Researcher: The target is protoporphyrinogen oxidase from Euryarchaeota, with this sequence: MTDTILVAYATRYGSTAEVAEAVGDELRKAGAEVDVQPIDDIQGLSRYQAVIIGSPIYMGKWLPEAQVFVERHQQYLRGIPVAYFAVGLTVAGATPDAIRKAEASMGQVRMLVNPVDIGIFPGRLESSRLSVADRAITKLIRAKTGDFRDWEAVRAWAQALRPKIARA

The starting nanobody, numbered sequentially along its chain, is: EVQLVESGGGVVQPGGSLRLSCAASGFTVSNANLYWYRQAAGIERELIASITVDGSTDYVDSVKGRFTISRDNSENTMYLQMNSLRAEDTGLYYCAAFLAVSRGAFFLYWGQGTLVTVSS

This is the structural model for those sequences.
């Protein structure tokens, strides 16, 4: 039986989709059969033996569609290896406040389905990619624009994840 | 490299006590949110105790008053003191840590587990 892995993601501006593709590519290099799909395109989960679910962090939380996806599918997801990732705008270091906020962003989904791994990565914020409303929010919180993604961390996370989602 | 190694599991009679240890390397325990999980046969892994970076602790109702999570920064080790053990406490006990691995990147790490058996 060939294990097929789903990397499901929600995204607003493409940064999370690019991280999801990088995770999928690393798993494929390790020999996995991987589908990378936006959450809205997923028709069912029965063909997948492991699911990785990602969302940007927006106002301290996952996007609603990602939370609803986990909630809707929680019975199936509890029976297989599940991992979560999130893409944030914060480039803060290892302060206690940064750690608390990063983990709190996933509190709801962790209560629904226990993951085998969690990864949170810095993202990309460019004004030209934002809606008018999101530009206003960005200016209000004084967020720095730029691409802060750490592709080495993303790849390392995916490499370390592979043996855990093979149902050891 | 981040590693977590549990120890202190074993066989104990009901009403007895055990202290589990989770030795950490590759990070400082005061810079992580730390957890104990347990997994009984046929049941999904459950969170039973946590201690956050700021020192706040939390427990599930089934272990409140019997289990105490703590950490020792000088030994870089987390502990779970388990008192008044019951048969339903039997299972594999895992430590876990959530921490920053680089600027803006945060991972959850797991230990391998240590077996606790409560039997007459």
């Amino acid at each position: 039986m060939t294990d097929t892995i789903l990397v499901a993601y929600a995204t607003r501006y493409g940064s999370t989709a690019e991280v999801a593709e990088a995770v999928g590519d690393e798993l494929r290099k390790a020999g996995a059969e991987v589908d990378v799909q936006p959450i809205d395109d997923i028709q069912g989960l029965s063909r997948y033996q492991a699911v990785i679910i990602g969302s940007p962090i927006y106002m301290g939380k996952w996007l609603p569609e990602a939370q609803v996806f986990v909630e809707r599918h929680q019975q199936y997801l509890r029976g297989i290896p599940v991992a979560y990732f999130a893409v944030g705008l914060t480039v803060a270091g290892a302060t206690p406040d940064a750690i608390r906020k990063a983990e709190a962003s996933m509190g709801q989904v962790r209560m629904l389905v226990n993951p085998v791994d969690i990864g949170i990565f810095p993202g990309r914020l460019e004004s030209s990619r934002l809606s008018v409303a999101d530009r206003a929010i960005t200016k209000l919180i004084r967020a720095k624009t730029g691409d802060f993604r750490d592709w080495e961390a993303v790849r390392a996370w995916a490499q370390a994840l592979r043996p855990k989602i093979a149902r050891a | 490299e981040v590693q977590l190694v549990e120890s202190g599991g074993g066989v104990v009679q009901p009403g007895g006590s055990l202290r589990l240890s989770c030795a950490a390397s590759g990070f400082t325990v005061s810079n992580a949110n730390l957890y104990w999980y347990r997994q009984a046969a046929g049941i999904e892994r459950e969170l039973i105790a946590s201690i956050t970076v700021d020192g706040s602790t939390d427990y599930v109702d089934s272990v409140k008053g019997r289990f105490t999570i703590s950490r020792d920064n000088s030994e870089n080790t987390m502990y779970l003191q388990m008192n008044s053990l019951r048969a339903e406490d039997t299972g594999l006990y895992y430590c876990a840590a959530f921490l920053a691995v680089s600027r803006g990147a945060f991972f959850l790490y797991w230990g391998q587990g240590t077996l606790v058996t409560v039997s007459s």

Modeller: All structures and outcomes here are computed predictions, not laboratory measurements.

Researcher: The first trial is F98→R, in the binder's CDR3. What happens?

Modeller: It is predicted to diminish binding sharply. F98 rests against the target's I99, A102, E103, I118 and I120, while the arginine variant has no reliable placement. Burying a charge in this largely nonpolar patch is probably costly. The starting design remains the template, on which the next substitutions are made.

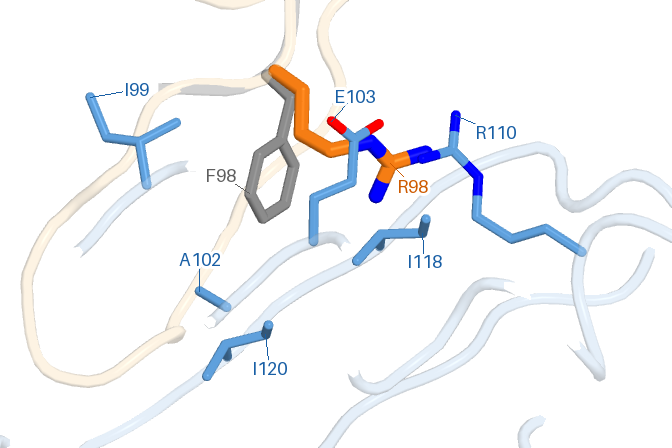
F98→R laid onto the earlier design's pose, with the old side chain gray, the new one orange and target residues, including I99, I118 and I120, blue. Each close-up shows one of several predicted models, with close polar atoms joined by dashes; some don't hold up in repeat predictions, and the text doesn't count them.

Researcher: What about N33→R + Y35→W, in CDR1?

Modeller: The modelled interface improves, and this becomes the template. Both old residues hydrogen-bond to target E103. Now R33 forms a salt bridge with it, and the broader W35 ring lies against target E103 and R110. Binder D54 also gains a salt bridge to target R100. Charge pairing and wider packing may both help, but neither substitution can be credited alone.

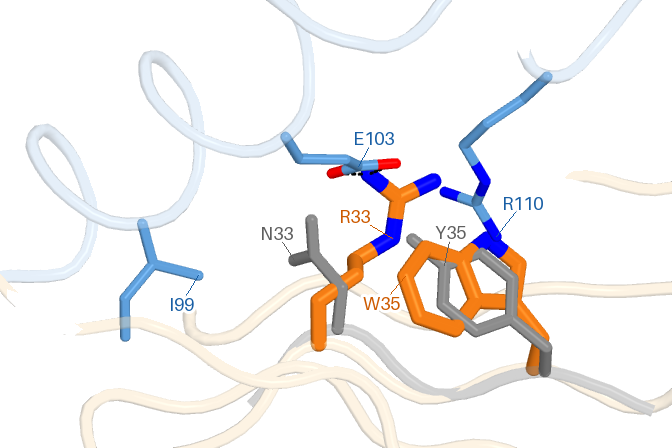
N33→R + Y35→W beside target I99, E103 and R110.

Researcher: How does L108→Y fare in CDR3?

Modeller: It is strongly disfavored by the calculation. L108 meets target I118 through both packing and a backbone hydrogen bond. With tyrosine, no dependable binding arrangement emerges, perhaps because its long, rigid side chain fits poorly beside that target strand.

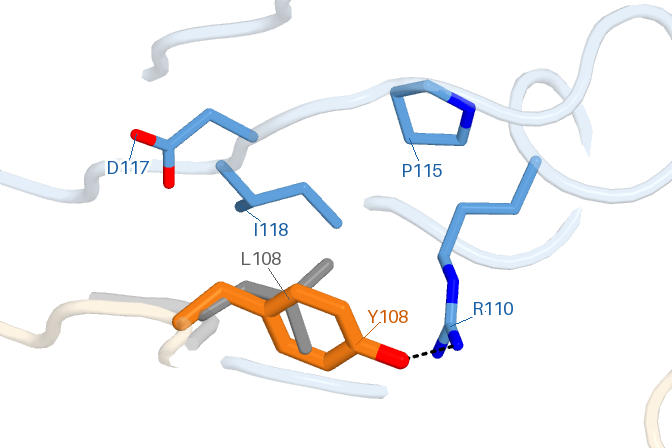
L108→Y with target P115, D117 and I118.

Researcher: And L108→F, the same ring without the hydroxyl?

Modeller: This is predicted to diminish binding, though less severely. Phenylalanine preserves the backbone bond and the packing with target I118, so the contacts don't explain the loss. Leucine's branched shape may simply fit better, and it stays.

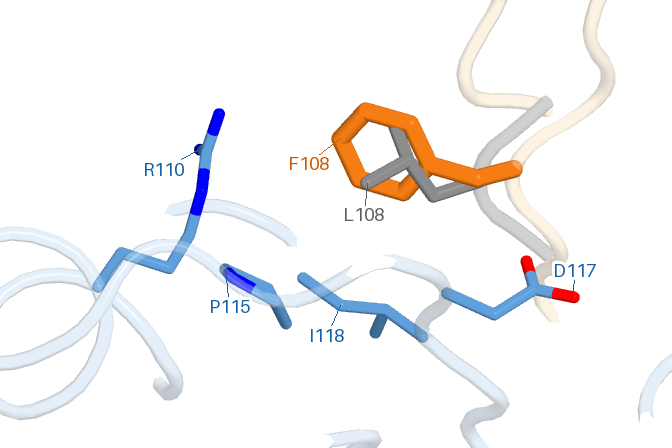
L108→F with target P115, D117 and I118.

Researcher: What comes of R33→V + T57→I, in CDR1 and CDR2?

Modeller: The pair is predicted to boost binding and is carried forward. V33 still touches target E103, although the salt bridges to target E103 and R100 disappear. Position 57 makes no lasting target contact before or after. Elsewhere, binder F106 gains contact with target A92, and binder L108 with target D117. A better seating of CDR3 may outweigh the lost charge pairs, but which substitution is responsible is unclear.

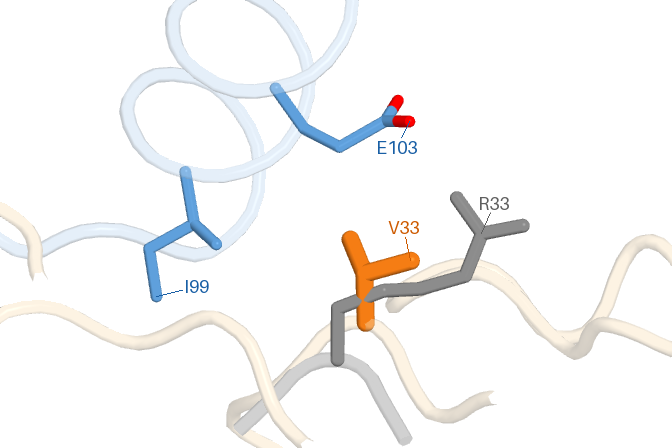
R33→V beside target I99 and E103.

Researcher: Take V33→H + R103→M, in CDR1 and CDR3.

Modeller: The modelled interface deteriorates. Histidine contacts target E103, as valine does. Binder R103 only grazes the target's V91, A92, G93 and P122, whereas methionine settles against V91, A92 and G93. That firmer contact offers no explanation for the decline, and either substitution could be at fault.

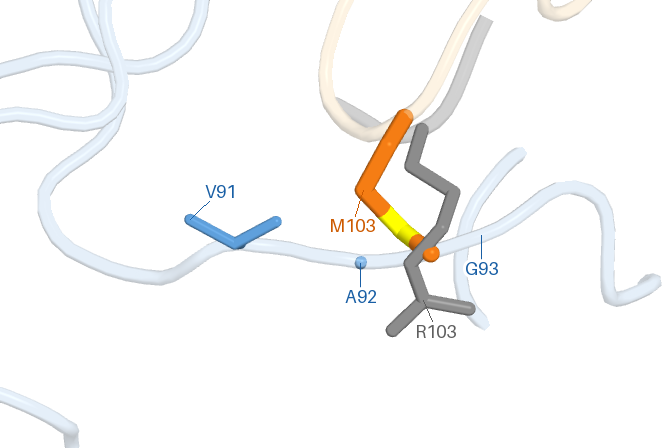
R103→M near target V91, A92 and G93.

Researcher: What does V33→N + F106→Y do?

Modeller: It is disfavored by the calculation. N33 has only a loose hold on target E103. In CDR3, tyrosine keeps the backbone bond to target I120 and adds hydrogen bonds to the backbone of target A92 and G93, but loses phenylalanine's packing against A92 and A98. The salt bridge from binder E44 to target R78 also goes. The new hydrogen bonds apparently fail to repay the combined losses.

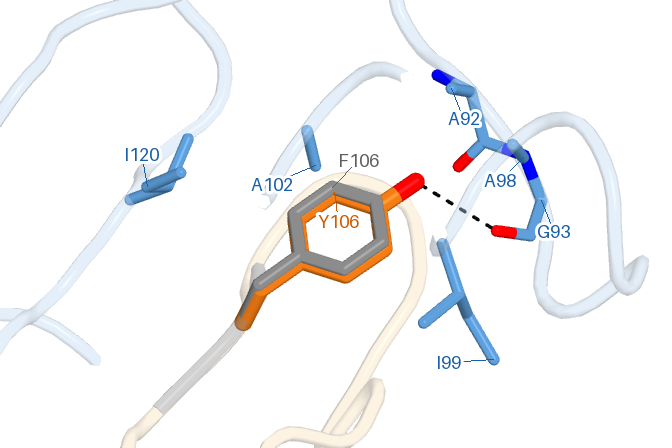
F106→Y among target A92, G93, A98, I99 and I120.

Researcher: And L99→S, in CDR3?

Modeller: It is predicted to diminish binding. Leucine has no persistent target contact, while serine brushes target I99. Binder N31 also gains contact with that residue and a hydrogen bond to the backbone of target A94. These gains don't account for the result; leucine may instead help support the binder's own loop.

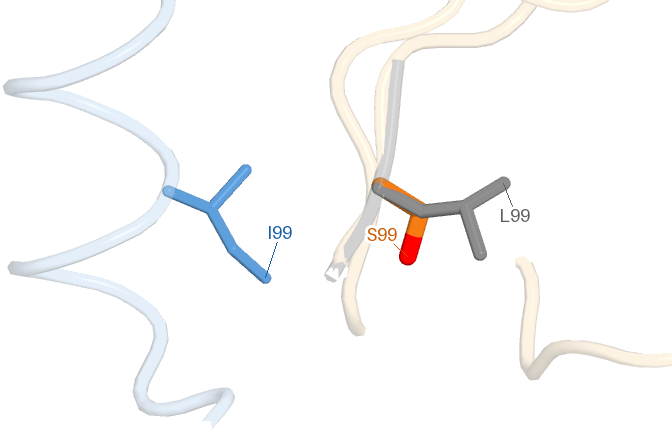
Binder L99→S near target I99.

Researcher: How about N31→Y + G104→M, in CDR1 and CDR3?

Modeller: The modelled interface deteriorates greatly. Where N31 skims target I99, tyrosine leans on both P96 and I99. Methionine reaches target P122 and F148, but glycine's backbone bond to target A92 is lost, as is binder F106's contact there. Binder R103 gains a backbone bond to target G93. This suggests an unhelpful shift of the loop once its flexible glycine is replaced, though Y31 may contribute.

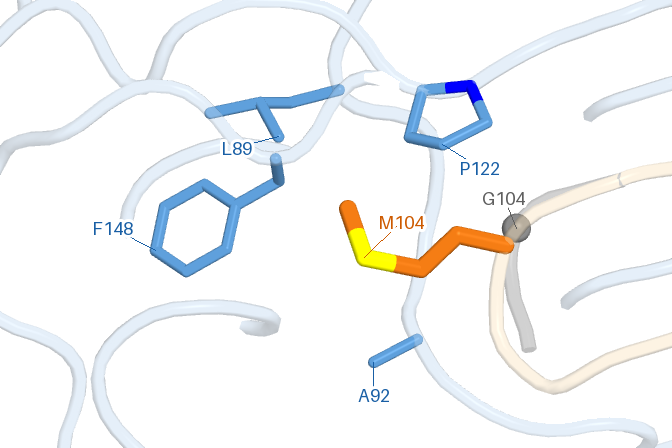
G104→M with target A92, P122 and F148.

Researcher: What is the result of W35→D + G104→L?

Modeller: The calculation strongly disfavors it. The template has W35 against target E103 and R110, and G104 bonded to target A92, but this variant cannot be placed with confidence. Aspartate could repel E103, and leucine could restrict a turn that glycine allows.

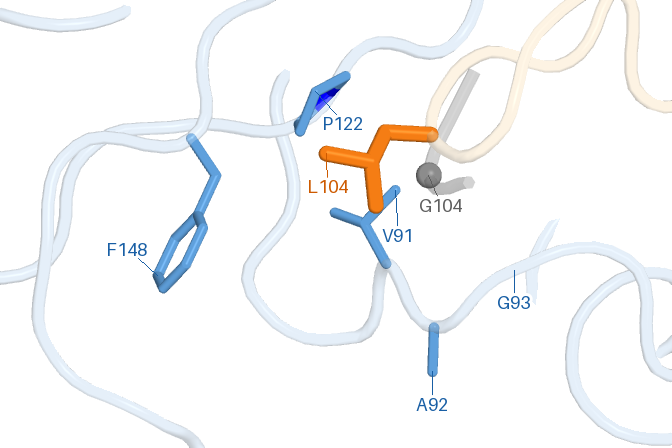
G104→L with target A92, G93, P122 and F148.

Researcher: And W35→Y by itself?

Modeller: Predicted binding is essentially unchanged, so the template keeps W35. Tyrosine covers the same target residues, E103 and R110, and hydrogen-bonds to both, while binder L108 loses contact with target D117. Either aromatic ring seems to serve here.

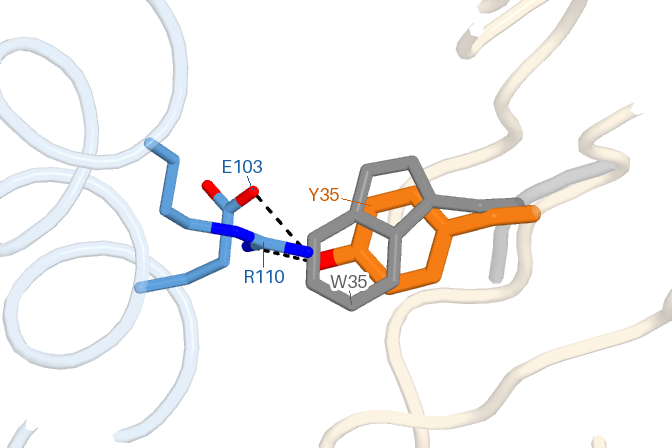
W35→Y beside target E103 and R110.

Researcher: What happens with F107→Y + L108→H, neighbors in CDR3?

Modeller: Together they are predicted to diminish binding steeply. F107 normally nestles among target G119, F121, A153 and W157, and L108 lies along target D117 and I118. The variant yields no trustworthy complex. Both substitutions add polarity against a mostly hydrophobic surface, a plausible cost that cannot be divided between them.

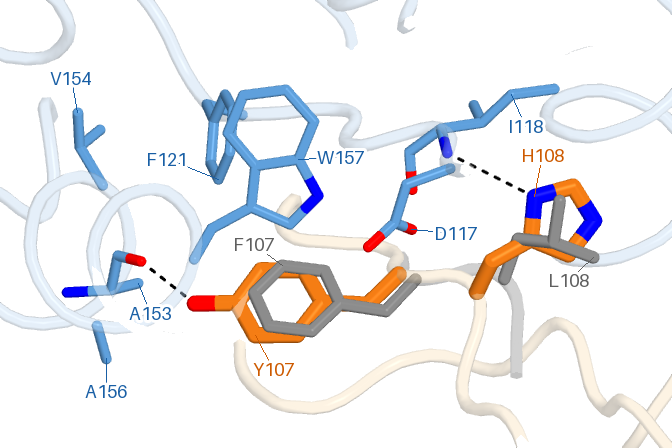
F107→Y + L108→H with target D117, I118, F121, A153 and W157.

Researcher: How does L108→Q compare with the template?

Modeller: The modelled interface deteriorates. Glutamine retains the backbone bond and packing with target I118 but loses the contact with target D117. Taken with the aromatic variants, this suggests that the position prefers a nonpolar side chain of leucine's size and shape.

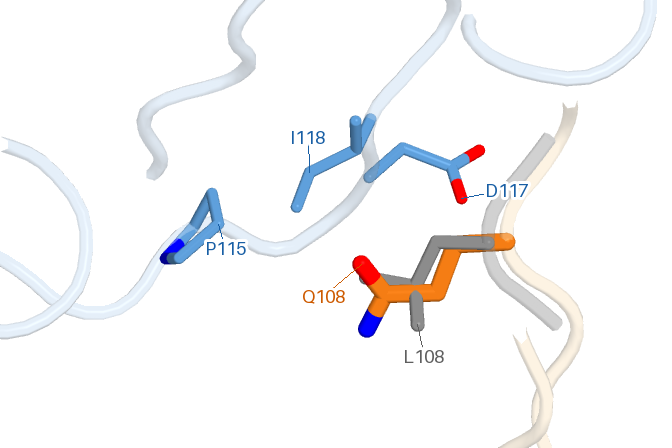
L108→Q with target P115, D117 and I118.

Researcher: What about F98→S + F106→M?

Modeller: That pair is heavily disfavored by the calculation. The two phenylalanines share a patch spanning the target's helix at A102 and strand at I120, and without them the binder's position is uncertain. Small, polar serine and flexible methionine probably cannot fill the space the rings occupy.

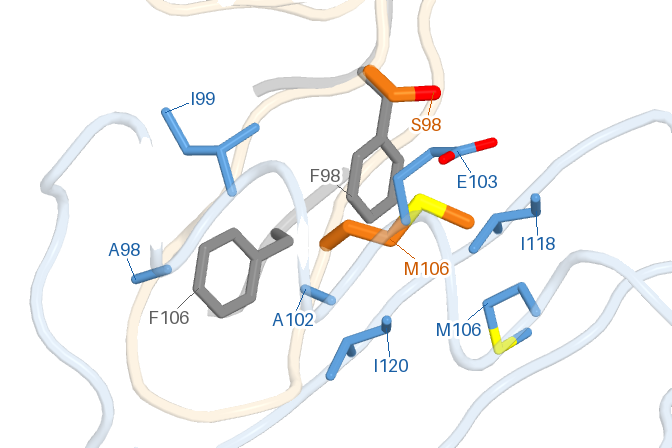
F98→S + F106→M laid onto the earlier design's pose, with target I99, A102, I118 and I120.

Researcher: And F106→W alone?

Modeller: It is predicted to diminish binding greatly. F106 fits among target A92, A98, I99, A102 and I120, whereas tryptophan gives no convincing bound arrangement. The larger ring probably exceeds the available room.

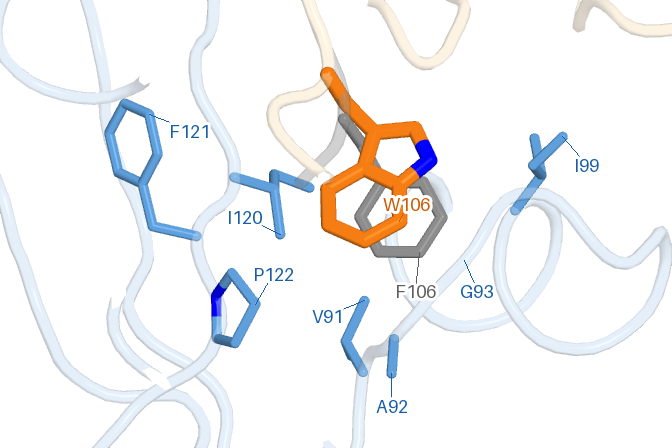
F106→W among target A92, I99, I120 and F121.

Researcher: What follows from W35→Y + L99→P?

Modeller: The modelled interface deteriorates severely. No reliable placement remains, even though L99 makes no sustained target contact. W35→Y alone is neutral on this template and keeps its contacts with target E103 and R110, so proline is the likely cause. Its constrained backbone may distort CDR3 right beside binder F98.

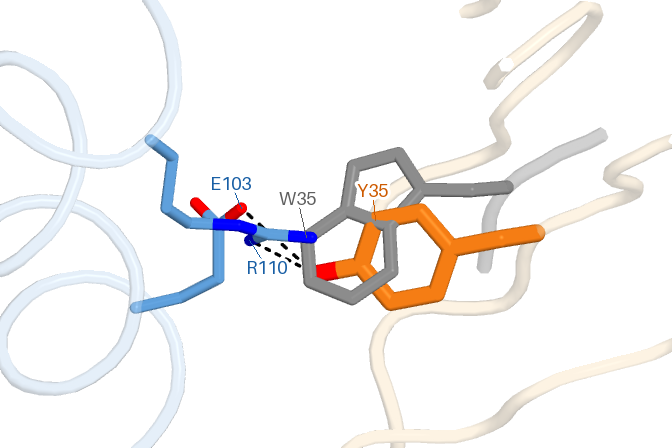
W35→Y with target E103 and R110.

Researcher: Consider W35→R + R103→Y.

Modeller: The calculation disfavors this by a wide margin. W35's packing and R103's light touch on the target loop around A92 give way to a complex too uncertain to interpret. Arginine at 35 removes an aromatic surface and might repel target R110, but the tyrosine's share is unknown.

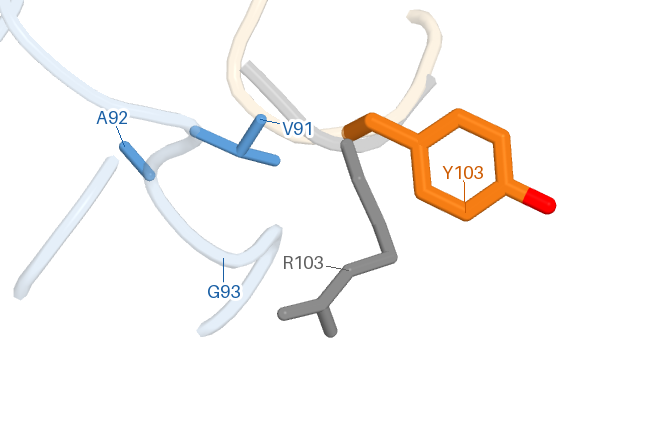
R103→Y laid onto the earlier design's pose, near target V91, A92 and G93.

Researcher: What does A105→M do in CDR3?

Modeller: It is predicted to boost binding, and the variant becomes the template. Alanine scarcely reaches the target, while methionine extends across target F121, P122, D150 and A153. Binder R103 also settles against target G93, and binder F107 gives up target A153. The long, flexible, nonpolar side chain seems to cover surface that alanine leaves open.

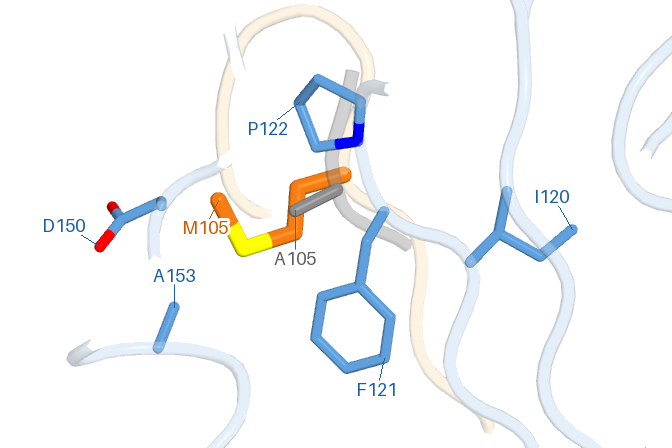
A105→M with target F121, P122, D150 and A153.

Researcher: Which design ranks highest overall?

Modeller: The one carrying N33→V + Y35→W + T57→I + A105→M, which the calculation strongly favors over the start and models with a confident interface. Its sequence is: EVQLVESGGGVVQPGGSLRLSCAASGFTVSNAVLWWYRQAAGIERELIASITVDGSIDYVDSVKGRFTISRDNSENTMYLQMNSLRAEDTGLYYCAAFLAVSRGMFFLYWGQGTLVTVSS

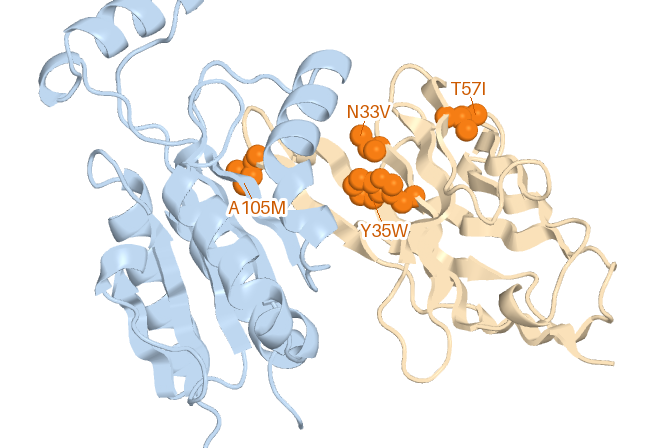
The whole final complex, with the target pale blue, the binder pale orange and side chains that differ from the start as orange spheres.

Researcher: So what does this target want from a binder?

Modeller: The predictions favor a hydrophobic CDR3 running along a target strand, with backbone bonds from binder F106 to target I120 and from binder L108 to target I118. They favor phenylalanines at 98 and 106 for the patch around target I99, A102 and I120, another at 107 against target F121 and W157, leucine at 108, and methionine at 105 reaching target P122. Binder L99 and G104 appear worth keeping for loop shape, although the evidence for G104 and F107 comes from paired substitutions.

In CDR1, tryptophan or tyrosine at 35 suits target E103 and R110, and valine serves at 33 without a salt bridge. The framework adds modelled polar contacts, including binder Y37 to target R110 and binder E44 to target R78.

The calculation disfavors arginine at binder position 98, serine or proline at 99, tryptophan at 106, aromatic or polar replacements at 108, and probably bulk at 104. Added contacts alone do not ensure a better prediction: the favored designs also preserve the backbone bonds and the close nonpolar fit.